# Editing a nanobody against cold shock protein ScoF

ScoF is a bacterial cold shock protein, a member of a family of small proteins that bind single-stranded nucleic acids. The site considered here is a patch of exposed aromatic side chains on its beta strands, bordered by lysines and other charged residues. All structures and binding changes below come from a computational model that evaluates predicted interfaces, and none is measured.

Target sequence: MAEGTIKKLTDKGFGFIDTGNGEDMFFHNSNLEGVSYEQLSEGQRVSYTEGRGPKGPRAENVKLA

Starting nanobody: QVQLVETGGGLVQPGGSLRLSCTASGFTDDEAFLNWVRQAPGKGLEWLSSIFEEINSKTYADSVKGRFTISRDNAKNTLYLQMNSLQPDDTAVYFCAREEFGEGGDEYTYWGQGTQVTVSS

Modelled complex:
């Protein structure tokens, strides 16, 4: 379980989490738990599990922290 | 008319370097992934690297991390792949591809024609 800060929310239902180590972690709205994509704001803290997709790392089990 | 055009392929000796270019035209937004994908003879497609245009967020496949670098020149609408320490296993047709919706799978909305890279003594 890792934590980060929402860096970017696109109008297309996906975004990026700033992991604090100089890299961004992609997430899709289908990986959210307990919150809808429309309820999120850039700058919010989230927790997540590091997973992998066909195009590299992505966040899974994304929740407000 | 949307278009992706790759250039920069060629023949190179083992240990050598090449820089591939992909010029994009006709696209109107920057909320998209630009990707490098290759296909070696007799093999399927292999995703290598992506950049998300708006914030320049970059990812790499483990097989190329540390050897290949993706970059973009926004003023020229051009995607680059700097390939170092090339080995015979890197021989393939290299494609740039654009994906706009962040959904999973290997689907890409737009493809270039590909450029051949051959690593051989």
């Amino acid at each position: 379980m890792a934590e980060g800060t929402i860096k970017k929310l696109t109008d297309k239902g996906f975004g990026f989490i700033d992991t604090g180590n100089g890299e961004d972690m992609f997430f899709h709205n289908s990986n959210l738990e307990g919150v809808s994509y429309e309820q999120l704001s850039e700058g919010q803290r989230v927790s997540y599990t590091e997973g992998r997709g066909p195009k590299g790392p992505r966040a899974e089990n994304v929740k407000l922290a | 008319q949307v278009q992706l055009v790759e250039t920069g392929g060629g023949l190179v000796q083992p240990g050598g370097s090449l820089r591939l270019s992909c010029t994009a035209s006709g696209f109107t937004d920057d909320e998209a992934f630009l990707n490098w994908v290759r296909q070696a003879p007799g093999k399927g497609l292999e995703w290598l690297s992506s950049i998300f245009e708006e914030i320049n967020s970059k990812t790499y496949a483990d097989s190329v991390k540390g050897r290949f670098t993706i970059s973009r020149d926004n003023a020229k609408n051009t995607l680059y792949l700097q390939m170092n320490s090339l080995q015979p296993d890197d021989t393939a047709v290299y494609f740039c591809a654009r994906e706009e919706f962040g959904e999973g799978g290997d689907e890409y909305t737009y493809w270039g024609q590909g450029t051949q890279v051959t690593v051989s003594s």

Residues are numbered sequentially along each chain, without an antibody numbering scheme. In the starting complex, binder F33 (CDR1) and F52 (CDR2) rest on target F14 and F16, with F33 also reaching target F26. Around them, binder D29, E31, E54 and E99 form salt bridges with target lysines. Each mutant is built from, and compared with, the best design so far, called the incumbent. Edits always refer to the binder.

## Mutant 1

The CDR3 edits G102->E, G104->D and G105->S are together predicted to be neutral. The glycines only graze the target, and their replacements make no lasting contact. Binder F101 gains packing against target F14 and F26, but the starting design remains the incumbent.

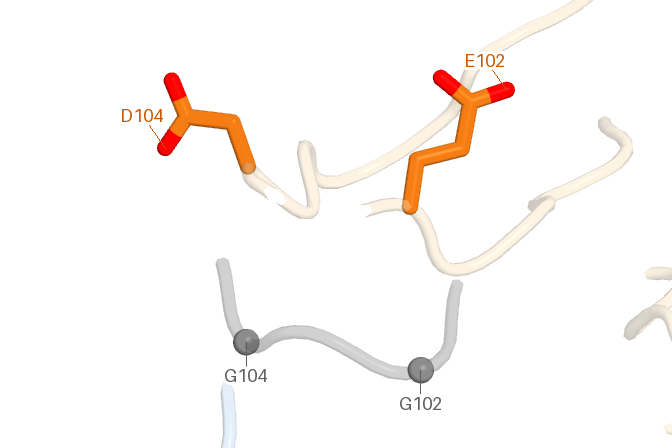
G102->E and G104->D, with the old binder overlaid on the new pose, show old side chains in gray and new in orange; target residues, blue in other close-ups, are too distant to draw. These views use one predicted model apiece and draw its polar contacts as dashes; the text counts only contacts that most of the models share.

## Mutant 2

With T59->V and G105->V, predicted affinity is essentially unchanged. Binder V105 packs against target P54, which the glycine only brushed, while position 59 stays at the margin of the interface. The added nonpolar contact brings no clear benefit, and neither edit is kept.

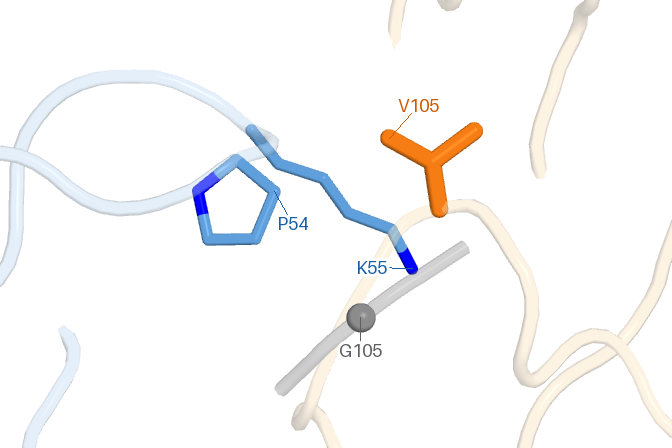
G105->V beside target P54 and K55, with the old binder overlaid on the new pose.

## Mutant 3

Combining F52->I, E99->W and G102->W gives a design that ranks far worse. In the incumbent, binder F52 lies against target T10, F14 and F16, and binder E99 pairs with target K55. The mutant cannot be placed reliably on the target. Losing both ring and charge is a plausible cause, though the added bulk may also matter.

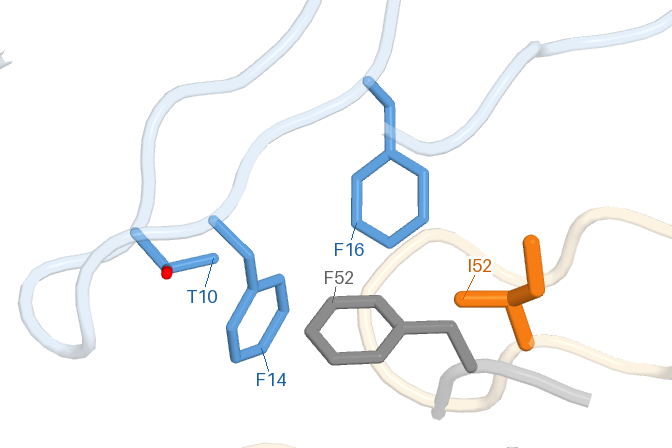
F52->I with target T10, F14 and F16.

## Mutant 4

E31->W with Y108->S ranks level with the incumbent and is set aside. The tryptophan keeps packing on target T10 and K12, giving up the salt bridge to target K8 but also removing a like charge near target D11. The serine loses the tyrosine's contact with target K55. The pose shifts and binder K65 pairs with target E23, so gains may offset losses.

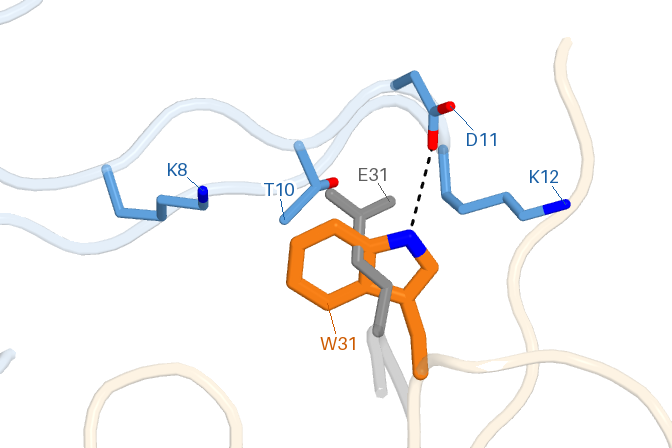
E31->W among target K8, T10, D11 and K12.

## Mutant 5

Pairing D29->E with E31->W is also predicted to be neutral, leaving the incumbent in place. The longer acid preserves the salt bridge to target K12. Binder W31 now lies against target K12 and F14, and this packing may compensate for the lost bridge to target K8.

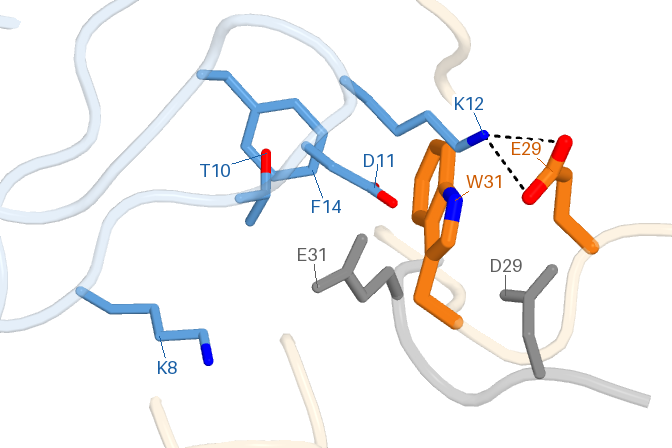
E31->W and D29->E with target K8, T10, D11, K12 and F14.

## Mutant 6

I55->L, E100->D and G102->E leave the ranking about where it was and are not kept. Leucine, which branches farther from the backbone than isoleucine, retains target F16 and exchanges target K7 for K8. Binder position 100 loses its backbone hydrogen bond to target K12, and E102 finds no steady partner.

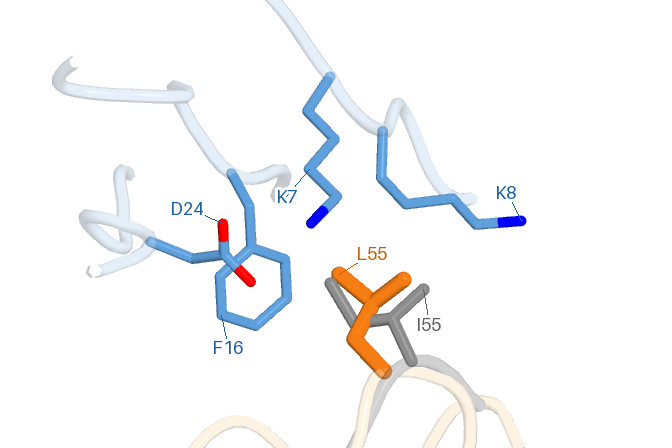
I55->L with target K7, K8, F16 and D24.

## Mutant 7

The mutant carrying D29->S, E99->D and G105->S is predicted to bind about as tightly as the incumbent, which stays. Binder S29 loses the salt bridge to target K12, but binder E100 picks one up, suggesting that these acids can cover for each other. The shorter D99 still reaches target K55, and binder S105 remains peripheral.

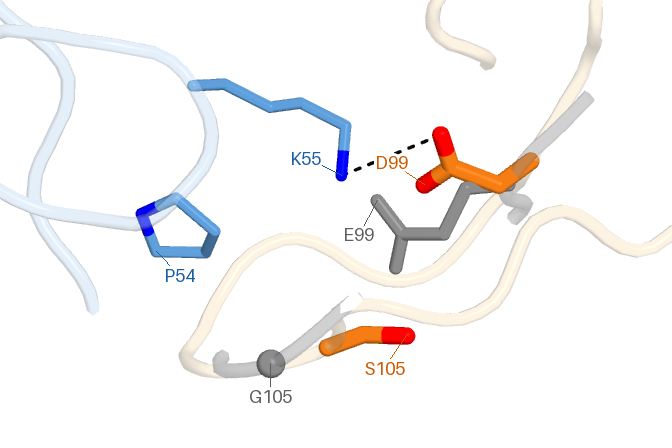
E99->D and G105->S near target P54 and K55.

## Mutant 8

No clear change in predicted affinity follows from N35->Y, I55->L and E100->Y, so none is adopted. Binder Y35 packs against target K55, and binder L55 against target K8 and F16, while Y100 makes no stable contact. As the pose shifts, binder D29 and E31 lose their salt bridges, perhaps cancelling the new packing.

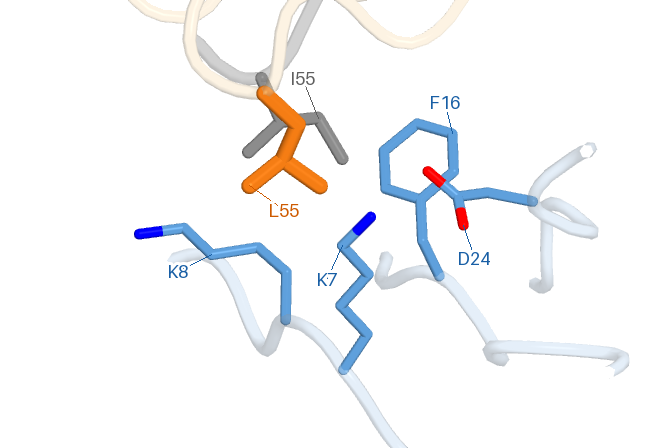
I55->L beside target K7, K8, F16 and D24.

## Mutant 9

With E54->D and I55->L, the nanobody is predicted to bind more tightly and becomes the incumbent. Binder D54 lets go of target K8, and binder E53 takes over that salt bridge. The leucine packs against target K8, F16 and D24, while binder N56 gains a backbone-to-backbone hydrogen bond with target D24. Since I55->L also appears in neutral mutants, the benefit may depend on this wider rearrangement of CDR2 contacts.

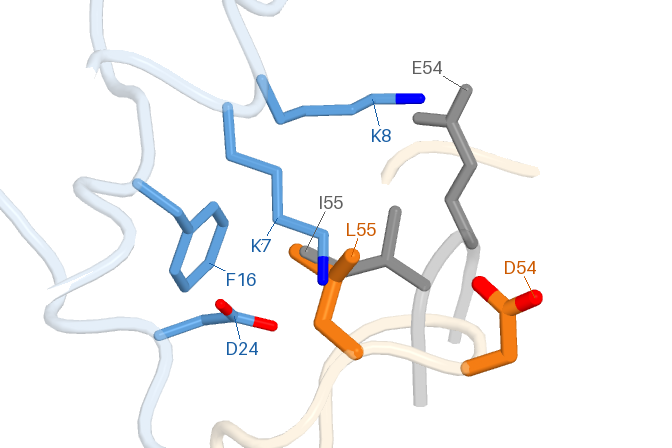
I55->L and E54->D with target K7, K8, F16 and D24.

## Mutant 10

Predicted affinity increases with E53->L, N56->G and G104->D, and all are carried forward. Binder positions 53 and 56 lose their target contacts, but binder D54 now bridges to target K8. In CDR3, D104 packs on target P54 and pairs with target R58. That new charge pair may help, although G104->D makes no such contact in mutant 1 and cannot be credited alone.

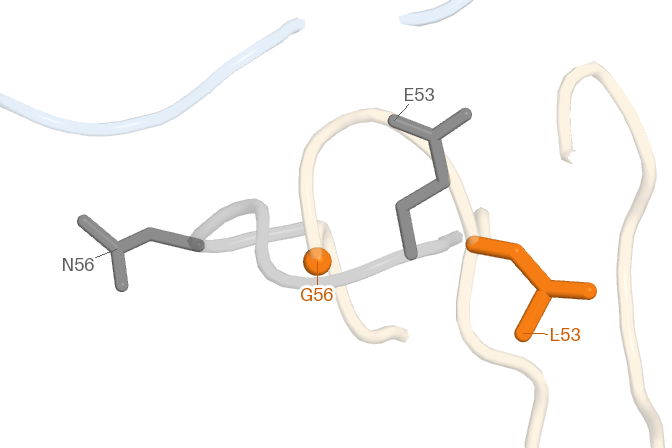
N56->G and E53->L, with the old binder overlaid on the new pose and no target residue near enough to draw.

## Mutant 11

F52->V, E99->K and Y108->I are predicted to be strongly deleterious as a set, and no reliable pose emerges. Valine removes the ring that meets target F14 and F16. Binder E99 and Y108 both contact target K55 in the incumbent, so that lysine would probably face a repelling charge while also losing its aromatic neighbor.

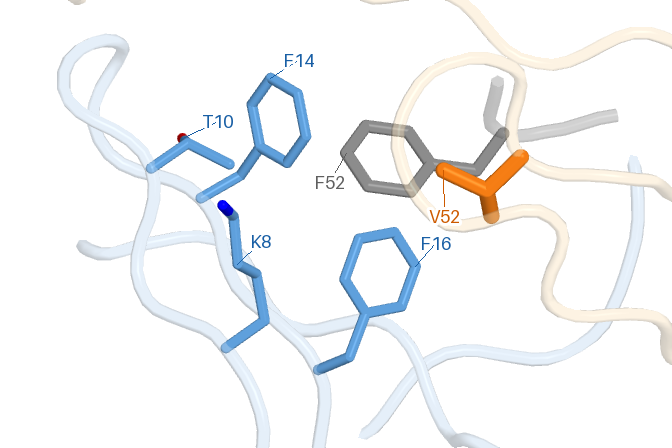
F52->V with target K8, T10, F14 and F16.

## Mutant 12

E100->D and T109->S make little difference to the ranking and are dropped. Binder D100 forms a salt bridge with target K12, while position 109 stays out of contact. Like charges also draw close, binder E31 to target D11 and binder R98 to target K12, possibly offsetting the bridge.

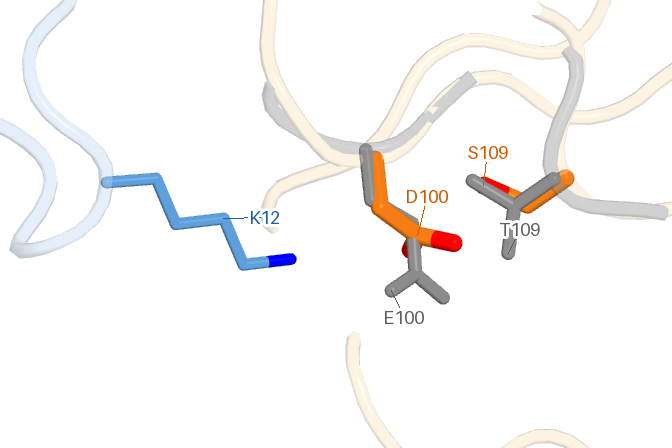
E100->D and T109->S with target K12.

## Mutant 13

Predicted affinity decreases sharply with F52->Y, E99->W and E100->D. The tyrosine still contacts target F14 and F16, and binder D100 only brushes target K12. The tryptophan packs on target F26 and K55 but cannot form a salt bridge. Elsewhere, binder E31 loses target K8 and binder F33 loses target F14. Added aromatic surface apparently fails to repay these losses.

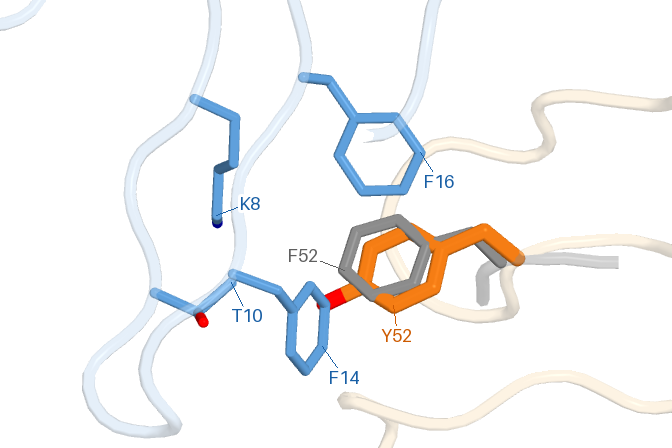
F52->Y with target K8, T10, F14 and F16.

## Mutant 14

The combination of E31->I, E99->D and Y108->S ranks worse than the incumbent. Isoleucine packs on target T10, K12 and F14 but forfeits the glutamate's polar contacts, and binder D29 loses its salt bridge too. Target K55 keeps an acidic partner yet loses packing from binder positions 99 and 108. Earlier neutral mutants alter each of these positions, so the cost may be cumulative or depend on context.

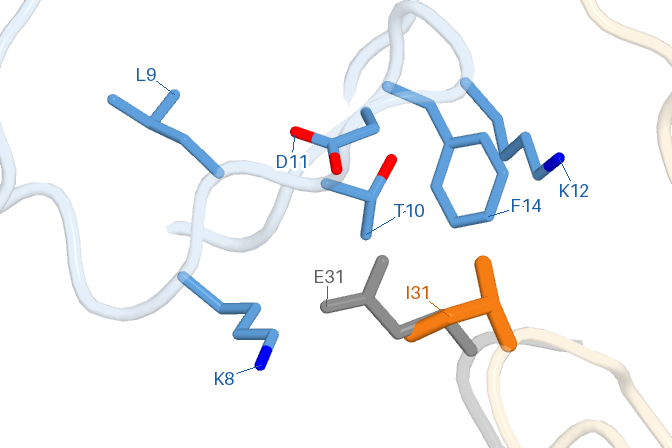
E31->I among target K8, L9, T10, D11, K12 and F14.

## Mutant 15

E99->D, E100->D and G102->K are predicted to be beneficial together, giving a new incumbent. Binder D99 holds the salt bridge to target K55, and binder D100 makes a backbone hydrogen bond to target K12. Binder E31 gains a hydrogen bond to the backbone of target D11. The new lysine has no persistent contact, so the contacts do not explain its role, and no edit is isolated.

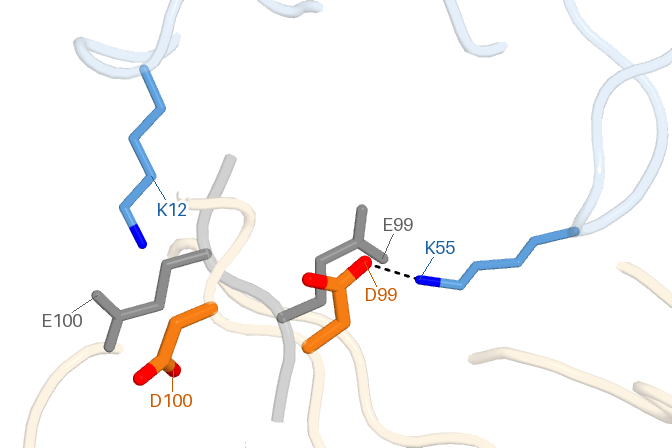
E99->D and E100->D with target K12 and K55.

## Mutant 16

After F101->L and Y108->Q, the design is predicted to bind much more weakly. Binder F101 spans target F14, F26 and H28, whereas leucine misses the histidine. Glutamine loses the tyrosine's packing on target K55, although binder E107 gains a bridge there. Because mutant 4 tolerates losing Y108, suspicion falls on position 101, but the backgrounds differ.

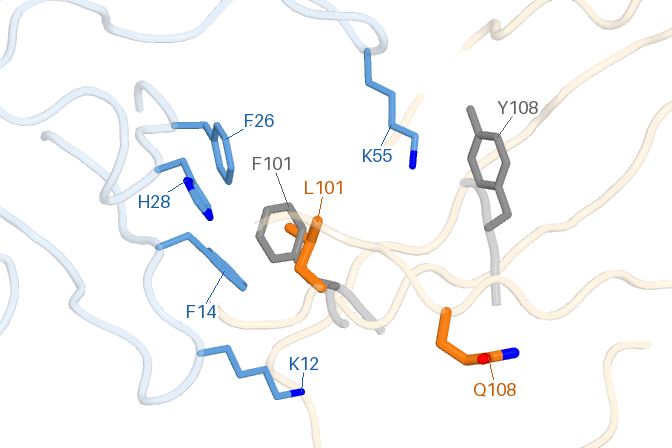
F101->L and Y108->Q with target K12, F14, F26, H28 and K55.

## Mutant 17

F33->I with L55->D ranks far worse and yields no dependable pose. In the incumbent, binder F33 covers target F14, F16 and F26, and binder L55 packs on target K7, K8 and F16. An aspartate might seem suited to those lysines, but it probably cannot replace nonpolar packing beside a phenylalanine. Either edit could be responsible.

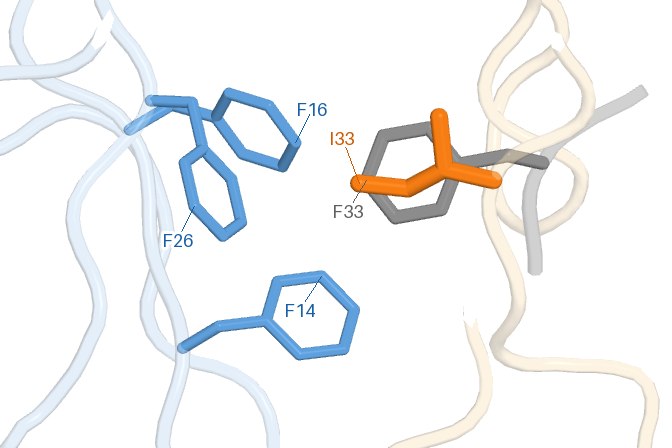
F33->I with target F14, F16 and F26.

## Mutant 18

A large decrease in predicted affinity accompanies D54->W, S57->Y and Y108->W. Each new ring still packs on the target, and binder Y57 even reaches target F26. However, position 54 loses its salt bridge to target K8, and position 57 its hydrogen bond to target D24. Small polar side chains seem better matched to these CDR2 positions.

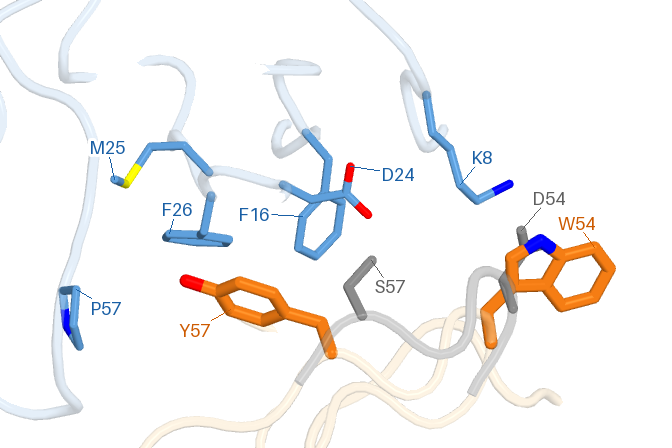
S57->Y and D54->W with target K8, F16, D24, M25, F26 and P57.

## Mutant 19

With F33->W, N35->S and F101->M, the nanobody is predicted to bind more weakly. The tryptophan keeps target F16 and F26 but trades target F14 for K55, and the methionine fails to reach target H28. Binder position 35 remains marginal. Poorer coverage of the aromatic patch is a likely explanation.

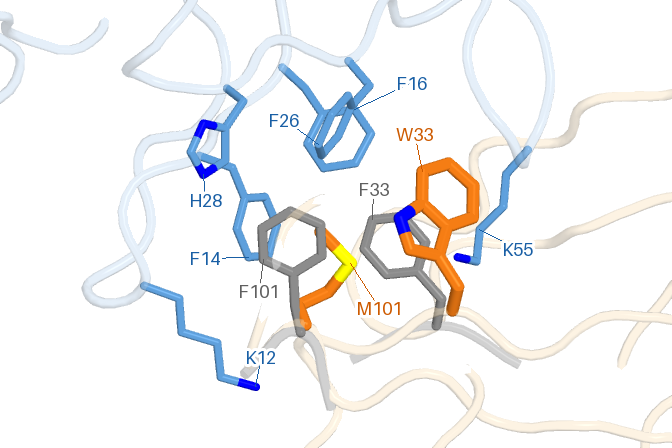
F33->W and F101->M with target K12, F14, F16, F26, H28 and K55.

## The resulting design and what ScoF wants

The best design is mutant 15, which ranks far better than the start and has a confidently predicted interface. It carries E54->D and I55->L from mutant 9, E53->L, N56->G and G104->D from mutant 10, and its own E99->D, E100->D and G102->K.

Final sequence: QVQLVETGGGLVQPGGSLRLSCTASGFTDDEAFLNWVRQAPGKGLEWLSSIFLDLGSKTYADSVKGRFTISRDNAKNTLYLQMNSLQPDDTAVYFCARDDFKEDGDEYTYWGQGTQVTVSS

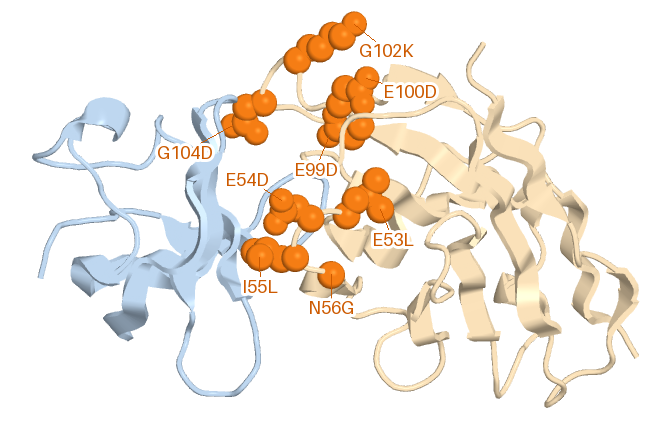
The whole final complex, with the target in pale blue, the binder in pale orange and side chains that differ from the start as orange spheres.

The predictions favor an aromatic center: phenylalanines at binder positions 33, 52 and 101, together covering target F14, F16, F26 and H28. Every mutant that replaces one ranks worse, although each also carries other edits. Beside this center, the favored design has a nonpolar leucine at binder position 55 and a small hydrogen-bonding serine at 57, while binder W47 and Y108 lie against target K55.

Around the rim, the predictions favor acids facing basic residues. Binder D29 pairs with target K12, binder E31 and D54 with target K8, binder D62 with target R52, and binder D104 with target R58. At binder position 99, either aspartate or glutamate reaches target K55. Some rim contacts, notably those of binder positions 29 and 31, can be traded without a net penalty.

The predictions disfavor combinations that resize the central phenylalanines, put tryptophan or lysine at position 99, place an acid at 55, or fill 54 and 57 with large rings. The predicted gains come from adjusting CDR2 and CDR3 around an intact aromatic center.